# Designing a minibinder for a bacterial metal-sulfur cluster assembly factor

The target is a bacterial metal-sulfur cluster assembly factor.

Target sequence: MLSKDELLELIRPVIDPEVGFSIVDMGLIYEAAHNEDGTVNVTMTLTTPMCPLGPQIADEVVATLEKHPDISQATLQWSFSPSWNPATMASDEVKWAMGIFS

Starting binder sequence: SLPSSPAEARRFLRDNFRAMREAHEAFKAYLEENPSEDSERLLERFKAALGEVRRAVMAEAARFLSREEIREAIKEALQ

In silico complex, binder last:
Amino acid sequence: MLSKDELLELIRPVIDPEVGFSIVDMGLIYEAAHNEDGTVNVTMTLTTPMCPLGPQIADEVVATLEKHPDISQATLQWSFSPSWNPATMASDEVKWAMGIFS
Amino acid sequence: SLPSSPAEARRFLRDNFRAMREAHEAFKAYLEENPSEDSERLLERFKAALGEVRRAVMAEAARFLSREEIREAIKEALQ
């Protein structure tokens, strides 16, 4: 079974096209778990609940995960609680690029 | 000094973002070692000034680099 960190590395190439950073580095992936039956469950958020690109990003996450030989199926659930907060959730590189000093 | 090519702009971004991070960390450390009732106000004023420098650095780099190239350069600088 892949760890959460390994799953995040698989997802990292997926880019938010509006912001231009990896959705992982932005802190948009709240949870990722690989189950014993080979399925992966992902919980993620968006920069805003009204983001029109959400379905496209979700499809890319699922497709990227399902390329892995040990992942039989990936499903993605949306969560907007907590609200996305880049000051506490994004990587240092993303925060500096966005002008967030924490 | 201001960059005049894409290669110089990448170095300009790297050097400035590393310097800004170092200054920010040093200022926070100074405030922790020298606490006062004004520490929060001083930190917020420092962050505002840092934001102005960042904006100027980004604007200058944008004369030579795409948004994607700038984001990659910052990521590489701060890894």
């Amino acid at each position: 079974m892949l760890s959460k960190d390994e799953l995040l590395e698989l997802i990292r190439p997926v880019i938010d096209p509006e912001v231009g950073f990896s959705i992982v580095d932005m802190g948009l992936i709240y949870e990722a778990a690989h189950n014993e039956d080979g399925t992966v469950n992902v919980t993620m958020t968006l920069t805003t609940p009204m983001c029109p690109l959400g379905p496209q990003i979700a499809d890319e996450v699922v497709a990227t995960l399902e390329k892995h030989p040990d992942i039989s199926q990936a499903t993605l659930q949306w969560s907007f609680s907590p609200s996305w907060n880049p000051a506490t959730m994004a990587s240092d590189e993303v925060k500096w690029a966005m002008g967030i000093f924490s | 000094s201001l960059p005049s090519s894409p290669a110089e702009a990448r170095r300009f971004l790297r050097d400035n973002f590393r310097a800004m991070r170092e200054a920010h960390e040093a200022f926070k450390a100074y405030l922790e070692e020298n606490p006062s009732e004004d520490s929060e106000r001083l930190l917020e004023r420092f962050k505002a000034a840092l934001g102005e420098v960042r904006r100027a650095v980004m604007a200058e780099a944008a004369r030579f680099l795409s948004r994607e190239e700038i984001r990659e350069a910052i990521k590489e600088a701060l890894q």

Nothing here has been tested at the bench, so all structures and changes in affinity are computed predictions.

## The helix 3 edge and the middle of helix 2

The first candidate changes binder lysine 75 to arginine, and affinity is expected to stay about the same. On helix 3, the lysine forms a salt bridge with target Asp25 and lies against target Glu93. Arginine keeps only the Glu93 contact, suggesting that the bridge contributes little. The starting design remains the parent sequence.

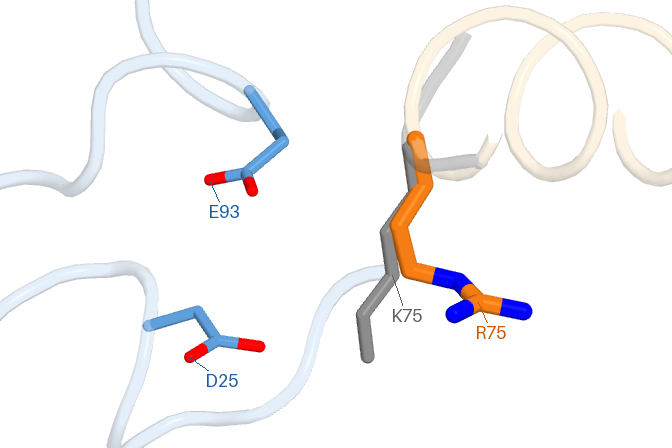
Lysine 75 to arginine near target Asp25 and Glu93, with the old side chain gray, the new one orange and target residues blue. Each close-up shows one of several predicted models, with close polar atoms joined by dashes; the text follows the consensus of the predictions, so the two can differ.

Mutating arginine 54 to leucine, on helix 2, is expected to reduce affinity. The arginine donates a hydrogen bond to the backbone of target Ala97 and rests on target Gly99. Leucine is shorter and has no side-chain donor, which may be why this candidate cannot be placed reliably on the target. Arg54 stays.

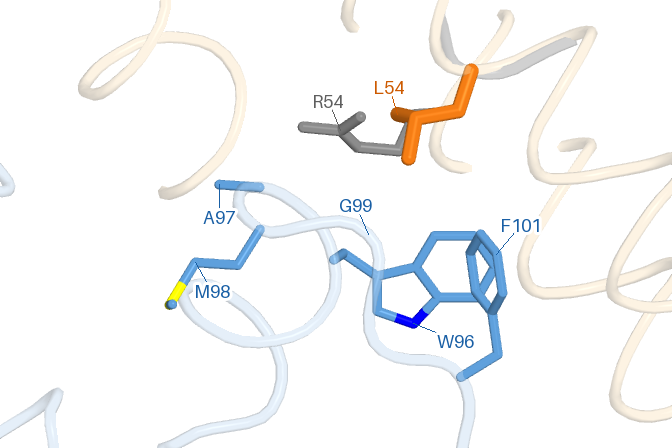
Arginine 54 to leucine, overlaid on the parent's pose, with target Trp96 through Gly99 and Phe101.

## The aromatic patch and its surroundings

Histidine 24 to phenylalanine, on helix 1, is expected to enhance affinity greatly. Histidine already touches target Trp96 and Phe101. Phenylalanine keeps both and reaches target Ser102, while binder Arg21 gains a salt bridge with target Asp92. A nonpolar ring probably suits these aromatic neighbors better than a polar imidazole, which costs more to strip of water. This candidate becomes the parent sequence.

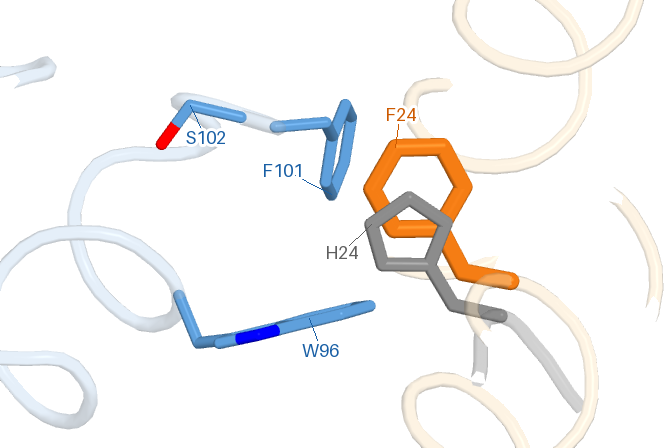
Histidine 24 to phenylalanine beside target Trp96, Phe101 and Ser102.

A reduction in affinity is expected from alanine 62 to arginine, on helix 2. Neither side chain makes a lasting target contact, so the effect appears indirect. Binder Ile74 gains contact with target Glu93, but binder Leu78 loses it. The hydrogen bond from binder Lys28 to target Ser102 also disappears, as does the bridge from binder Lys75 to target Asp25. The parent sequence is kept.

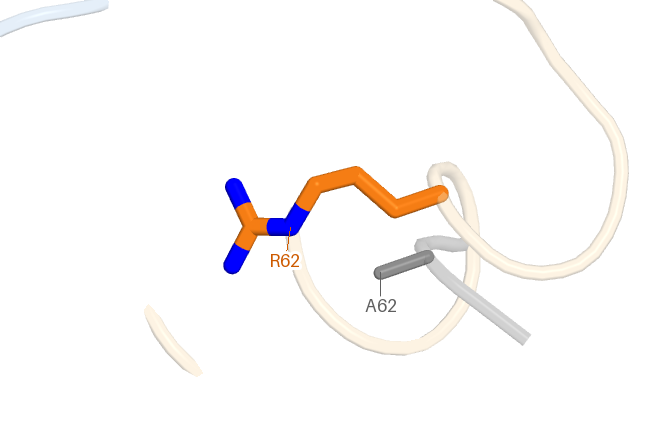
Alanine 62 to arginine, with no target residue close enough to draw.

The next candidate, lysine 47 to glutamine on helix 2, is expected to reduce affinity. Both residues hydrogen bond to the backbone of target Phe101, but only lysine also packs against that residue. Binder Arg54 picks up contact with Phe101, while binder Arg21 and Lys28 lose their links to target Asp92 and Ser102. Preserving the hydrogen bond is apparently not enough, and Lys47 is retained.

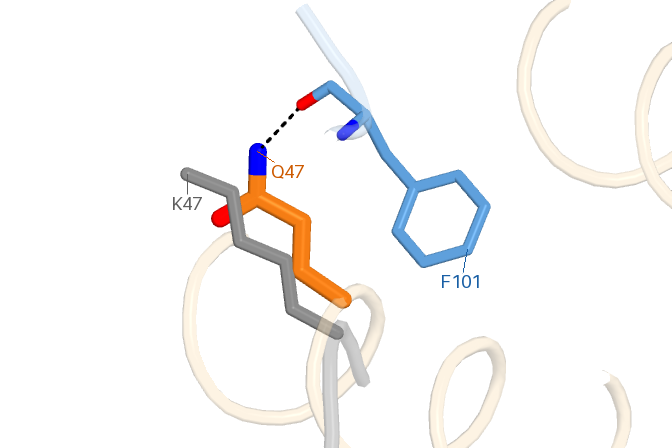
Lysine 47 to glutamine next to target Phe101.

With phenylalanine 24 to glycine, affinity is expected to fall sharply. The ring that covers target Trp96, Phe101 and Ser102 is gone, and no dependable binding arrangement emerges. Glycine probably leaves a gap over the aromatic patch and may also destabilize the helix. The mutation is discarded.

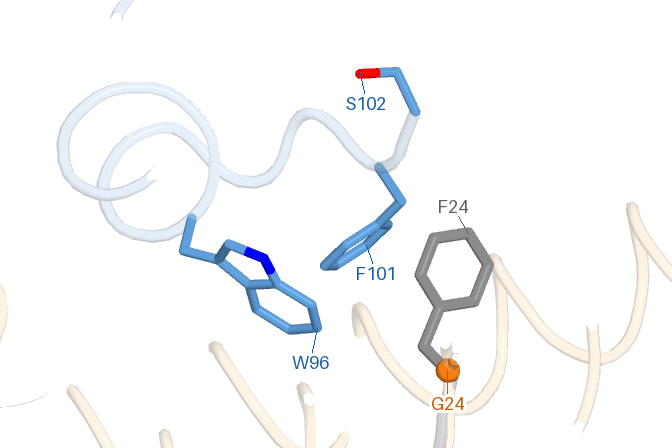
Phenylalanine 24 to glycine, overlaid on the parent's pose, with target Trp96, Phe101 and Ser102.

## The faces of helices 1 and 3

One candidate combines phenylalanine 24 to leucine, arginine 67 to glycine and arginine 71 to leucine, and is expected to enhance affinity. Leu24 retains only the contact with target Trp96. On helix 3, Arg67 has no stable partner, whereas Gly67 grazes target Gly20 and Phe21. Arg71 touches those same target residues and hydrogen bonds to the Gly20 backbone. Leu71 instead nestles against target Phe21, Glu93 and Val94, a partly hydrophobic surface that plausibly suits it.

Elsewhere, binder Met20 reaches target Phe101, and binder Arg54 reaches target Met98 and Phe101. The salt bridges of binder Arg21 and Lys75 are lost, along with the contact between binder Leu78 and target Glu93. Better packing may outweigh these losses, but no single mutation can take the credit. All three enter the parent sequence.

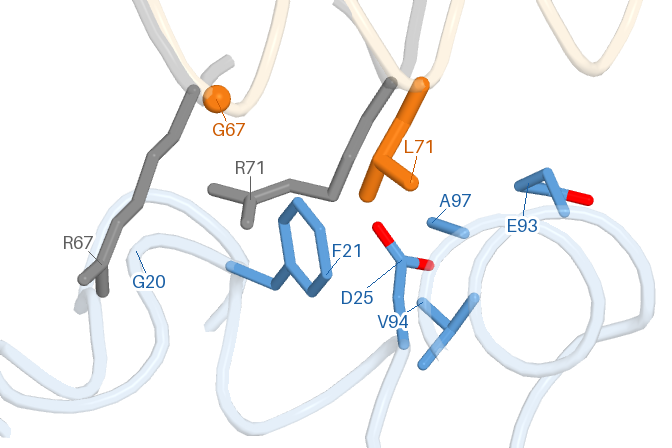
Arginine 71 to leucine and arginine 67 to glycine, with the old binder overlaid on the new pose, near target Gly20, Phe21, Asp25, Glu93, Val94 and Ala97.

In this background, lysine 75 to arginine is expected to leave affinity essentially unchanged. Both side chains lie against target Glu93, and arginine adds a salt bridge to it. Such pairs often gain little when water competes for the charges, which could apply here. The parent sequence keeps its lysine.

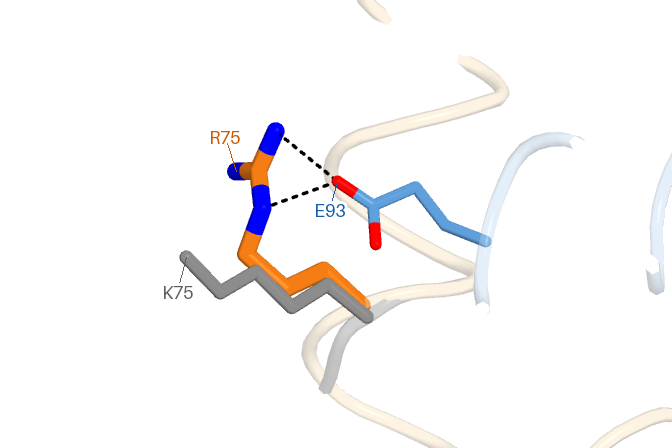
Lysine 75 to arginine beside target Glu93.

Lysine 47 to glutamine is again expected to reduce affinity. This time glutamine preserves both the packing and the backbone hydrogen bond at target Phe101, so the contacts do not explain the result. Lysine's positive charge may matter in both backgrounds, since Phe101 lies next to the carboxyl end of the modelled target chain. Lys47 stays.

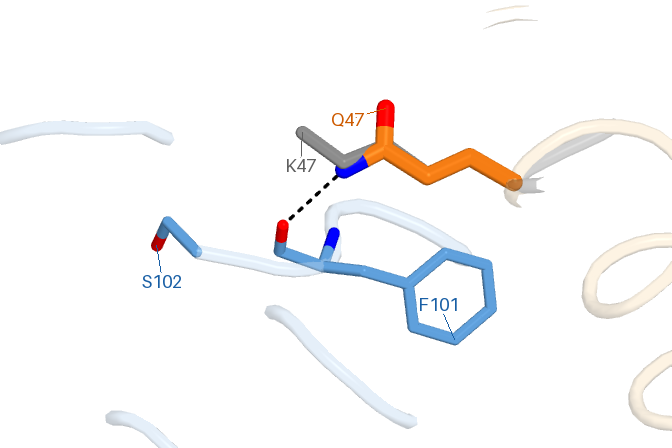
Lysine 47 to glutamine near target Phe101 and Ser102.

## The target's Val19 loop and aromatic patch

Alanine 62 to arginine, made in the current parent sequence, is expected to enhance affinity. Alanine has no steady partner, but arginine now hydrogen bonds to the backbone of target Val19. Binder Leu71 gains contact with target Asp25, while binder Glu68 loses contact with target Ile15. The same mutation was unfavorable earlier, so the intervening changes may have brought this loop within reach. Arg62 is carried forward.

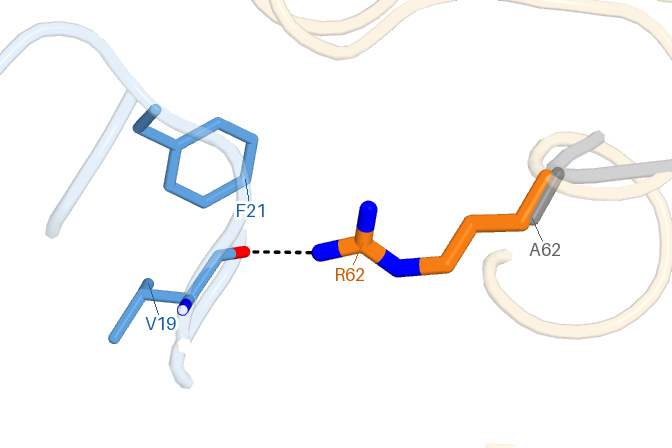
Alanine 62 to arginine near target Val19 and Phe21.

Little change in affinity is expected from leucine 24 to tyrosine. Leucine touches only target Trp96, whereas tyrosine also covers target Phe101 and Ser102 and hydrogen bonds to their backbone. The cost of taking its hydroxyl out of water may offset these gains. A richer set of contacts need not make a better design, and Leu24 remains.

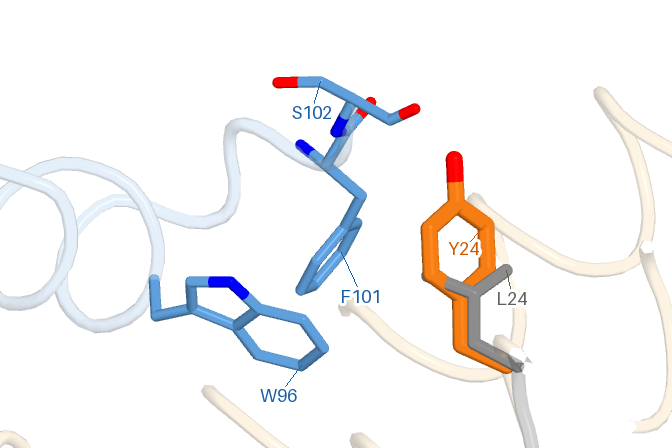
Leucine 24 to tyrosine with target Trp96, Phe101 and Ser102.

## Around target Ala97 and Phe21

Together, phenylalanine 17 to leucine, arginine 54 to tyrosine and isoleucine 74 to valine are expected to reduce affinity severely. In the parent sequence, Phe17 on helix 1 rests on target Trp96, and Ile74 on helix 3 meets target Glu93 and Ala97. Arg54 bonds to the Ala97 backbone and lies along target Met98 and Phe101. The candidate has no trustworthy modelled position, and this comparison alone cannot apportion the blame. None of the mutations is kept.

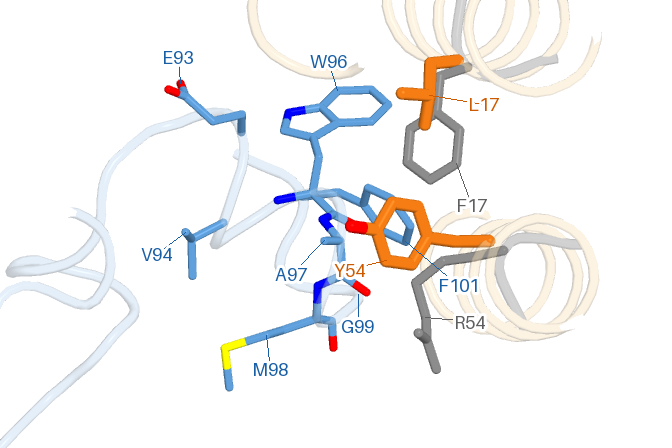
Arginine 54 to tyrosine and phenylalanine 17 to leucine, overlaid on the parent's pose, with target Glu93, Val94, Trp96 through Gly99 and Phe101.

Methionine 58 to serine, on helix 2, is expected to reduce affinity greatly. Methionine reaches target Ala97, but the short, polar serine makes no lasting contact. Binder Arg62 also loses its bond to target Val19, and binder Leu71 loses target Asp25. The long nonpolar side chain probably fills space that keeps the neighboring contacts in place, and it is retained.

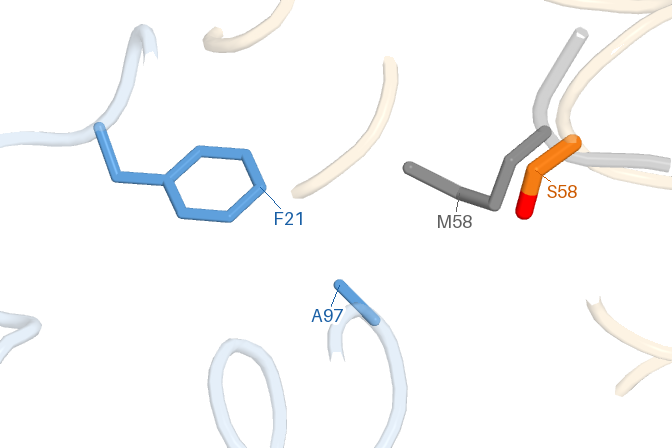
Methionine 58 to serine near target Phe21 and Ala97.

A large drop in affinity is expected for glycine 67 to tryptophan. Glycine only brushes target Gly20 and Phe21, while tryptophan packs against them. However, binder Arg62 and Leu71 lose their contacts with target Val19 and Asp25, respectively. The bulky indole may hold the binder away from a loop that glycine lets it approach. The parent sequence is unchanged.

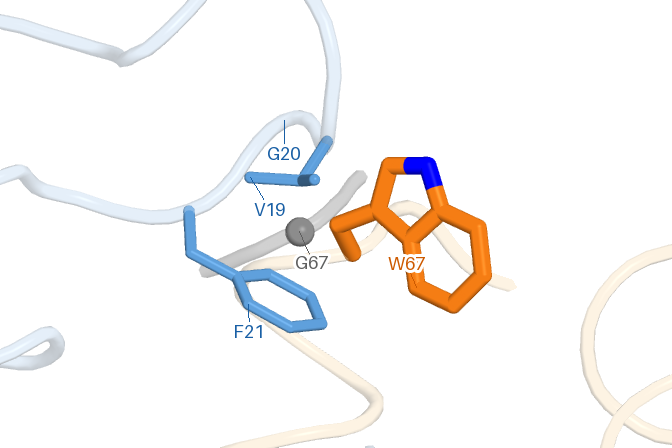
Glycine 67 to tryptophan beside target Val19, Gly20 and Phe21.

On its own, arginine 54 to tyrosine is expected to reduce affinity sharply, enough to account for the triple mutant's result. Arginine's contacts with target Ala97, Met98 and Phe101 give way to a complex too uncertain to interpret. Since leucine is also unfavorable here, the site seems to need a long, flexible, positively charged donor. Arg54 is kept.

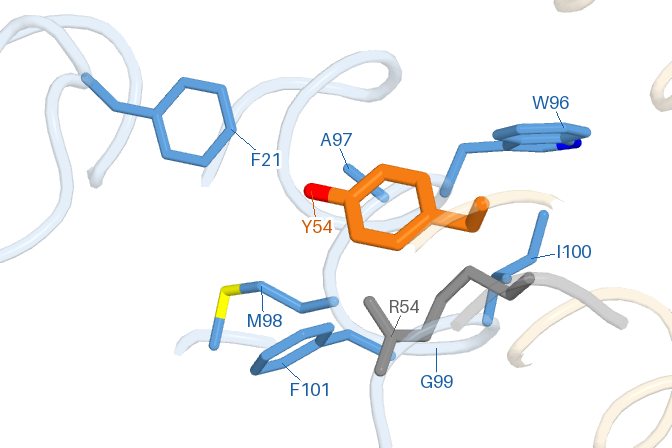
Arginine 54 to tyrosine, overlaid on the parent's pose, with target Phe21 and Trp96 through Phe101.

## The rim around target Trp96

A candidate with arginine 21 to lysine, tyrosine 30 to glutamate and glycine 51 to aspartate is expected to have about the same affinity. Lys21 rests on target Trp96 as arginine does, and neither residue at binder position 30 engages the target. Gly51 skims target Phe101, and Asp51 skims that residue and target Gly99. These positions seem tolerant, although opposing effects could cancel. The mutations are not adopted.

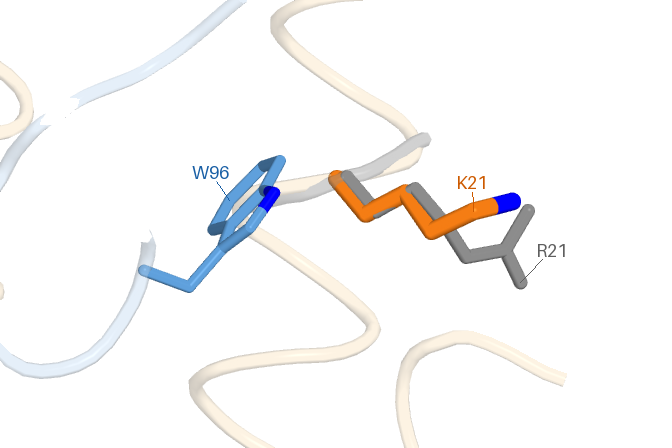
Arginine 21 to lysine beside target Trp96.

Leucine 78 to lysine, near the end of helix 3, is expected to be roughly neutral for affinity. Leucine packs against target Asp92 and Trp96, whereas lysine forms salt bridges with target Asp92 and Glu93. Charge pairing appears to compensate for the lost packing without surpassing it, so Leu78 stays.

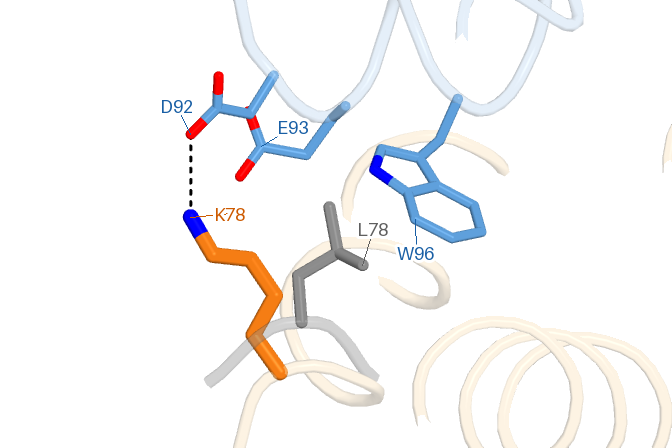
Leucine 78 to lysine with target Asp92, Glu93 and Trp96.

Changing phenylalanine 17 to valine is expected to reduce affinity. Valine still touches target Trp96 and binder Arg54 gains packing on target Ala97, but binder Met20 loses target Phe101 and binder Leu24 loses Trp96. The larger ring probably helps seat helix 1 across the aromatic patch. Phe17 is retained.

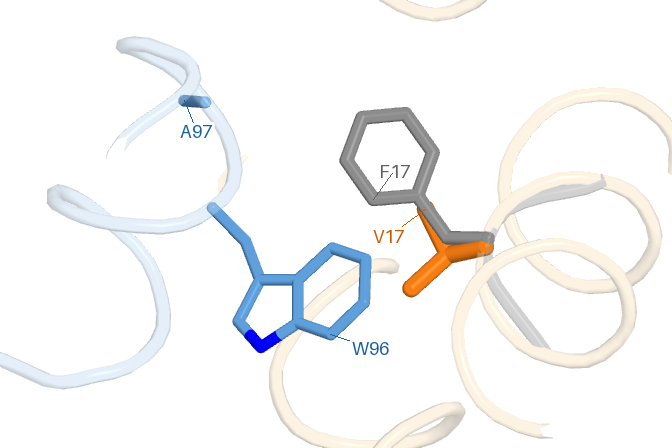
Phenylalanine 17 to valine near target Trp96 and Ala97.

## What the target asks of a binder

The best design carries histidine 24 to leucine, alanine 62 to arginine, arginine 67 to glycine and arginine 71 to leucine. Its interface is modelled with confidence, and its affinity is expected to be much greater than that of the starting design.

Final binder sequence: SLPSSPAEARRFLRDNFRAMREALEAFKAYLEENPSEDSERLLERFKAALGEVRRAVMAEARRFLSGEEILEAIKEALQ

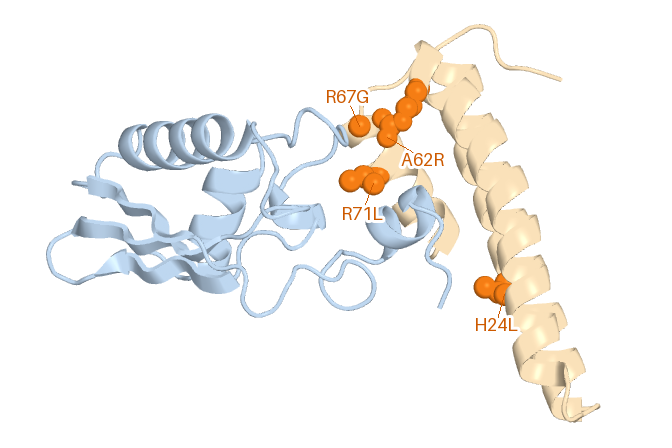
The final complex, with the target pale blue, the binder pale orange and side chains that differ from the start as orange spheres.

The predictions favor nonpolar cover for target Trp96 and Phe101, supplied by binder Phe17, Met20, Leu24 and Leu50. Position 24 accommodates leucine, phenylalanine or tyrosine. Binder Met58 and Ile74 cover target Ala97, and Leu71 lies against target Phe21 and Val94, though its benefit is seen only alongside other mutations.

They also favor long, positively charged side chains that reach the target's backbone: Arg54 at Ala97, Lys47 at Phe101 and, once the surrounding interface permits it, Arg62 at Val19. Extra salt bridges from binder positions 75 and 78 bring no clear predicted gain.

The changes to avoid, by these predictions, are shrinking binder position 17 to valine, 24 to glycine or 58 to serine, replacing Arg54 or Lys47, and placing a bulky residue at position 67, where glycine leaves room for the target's loop.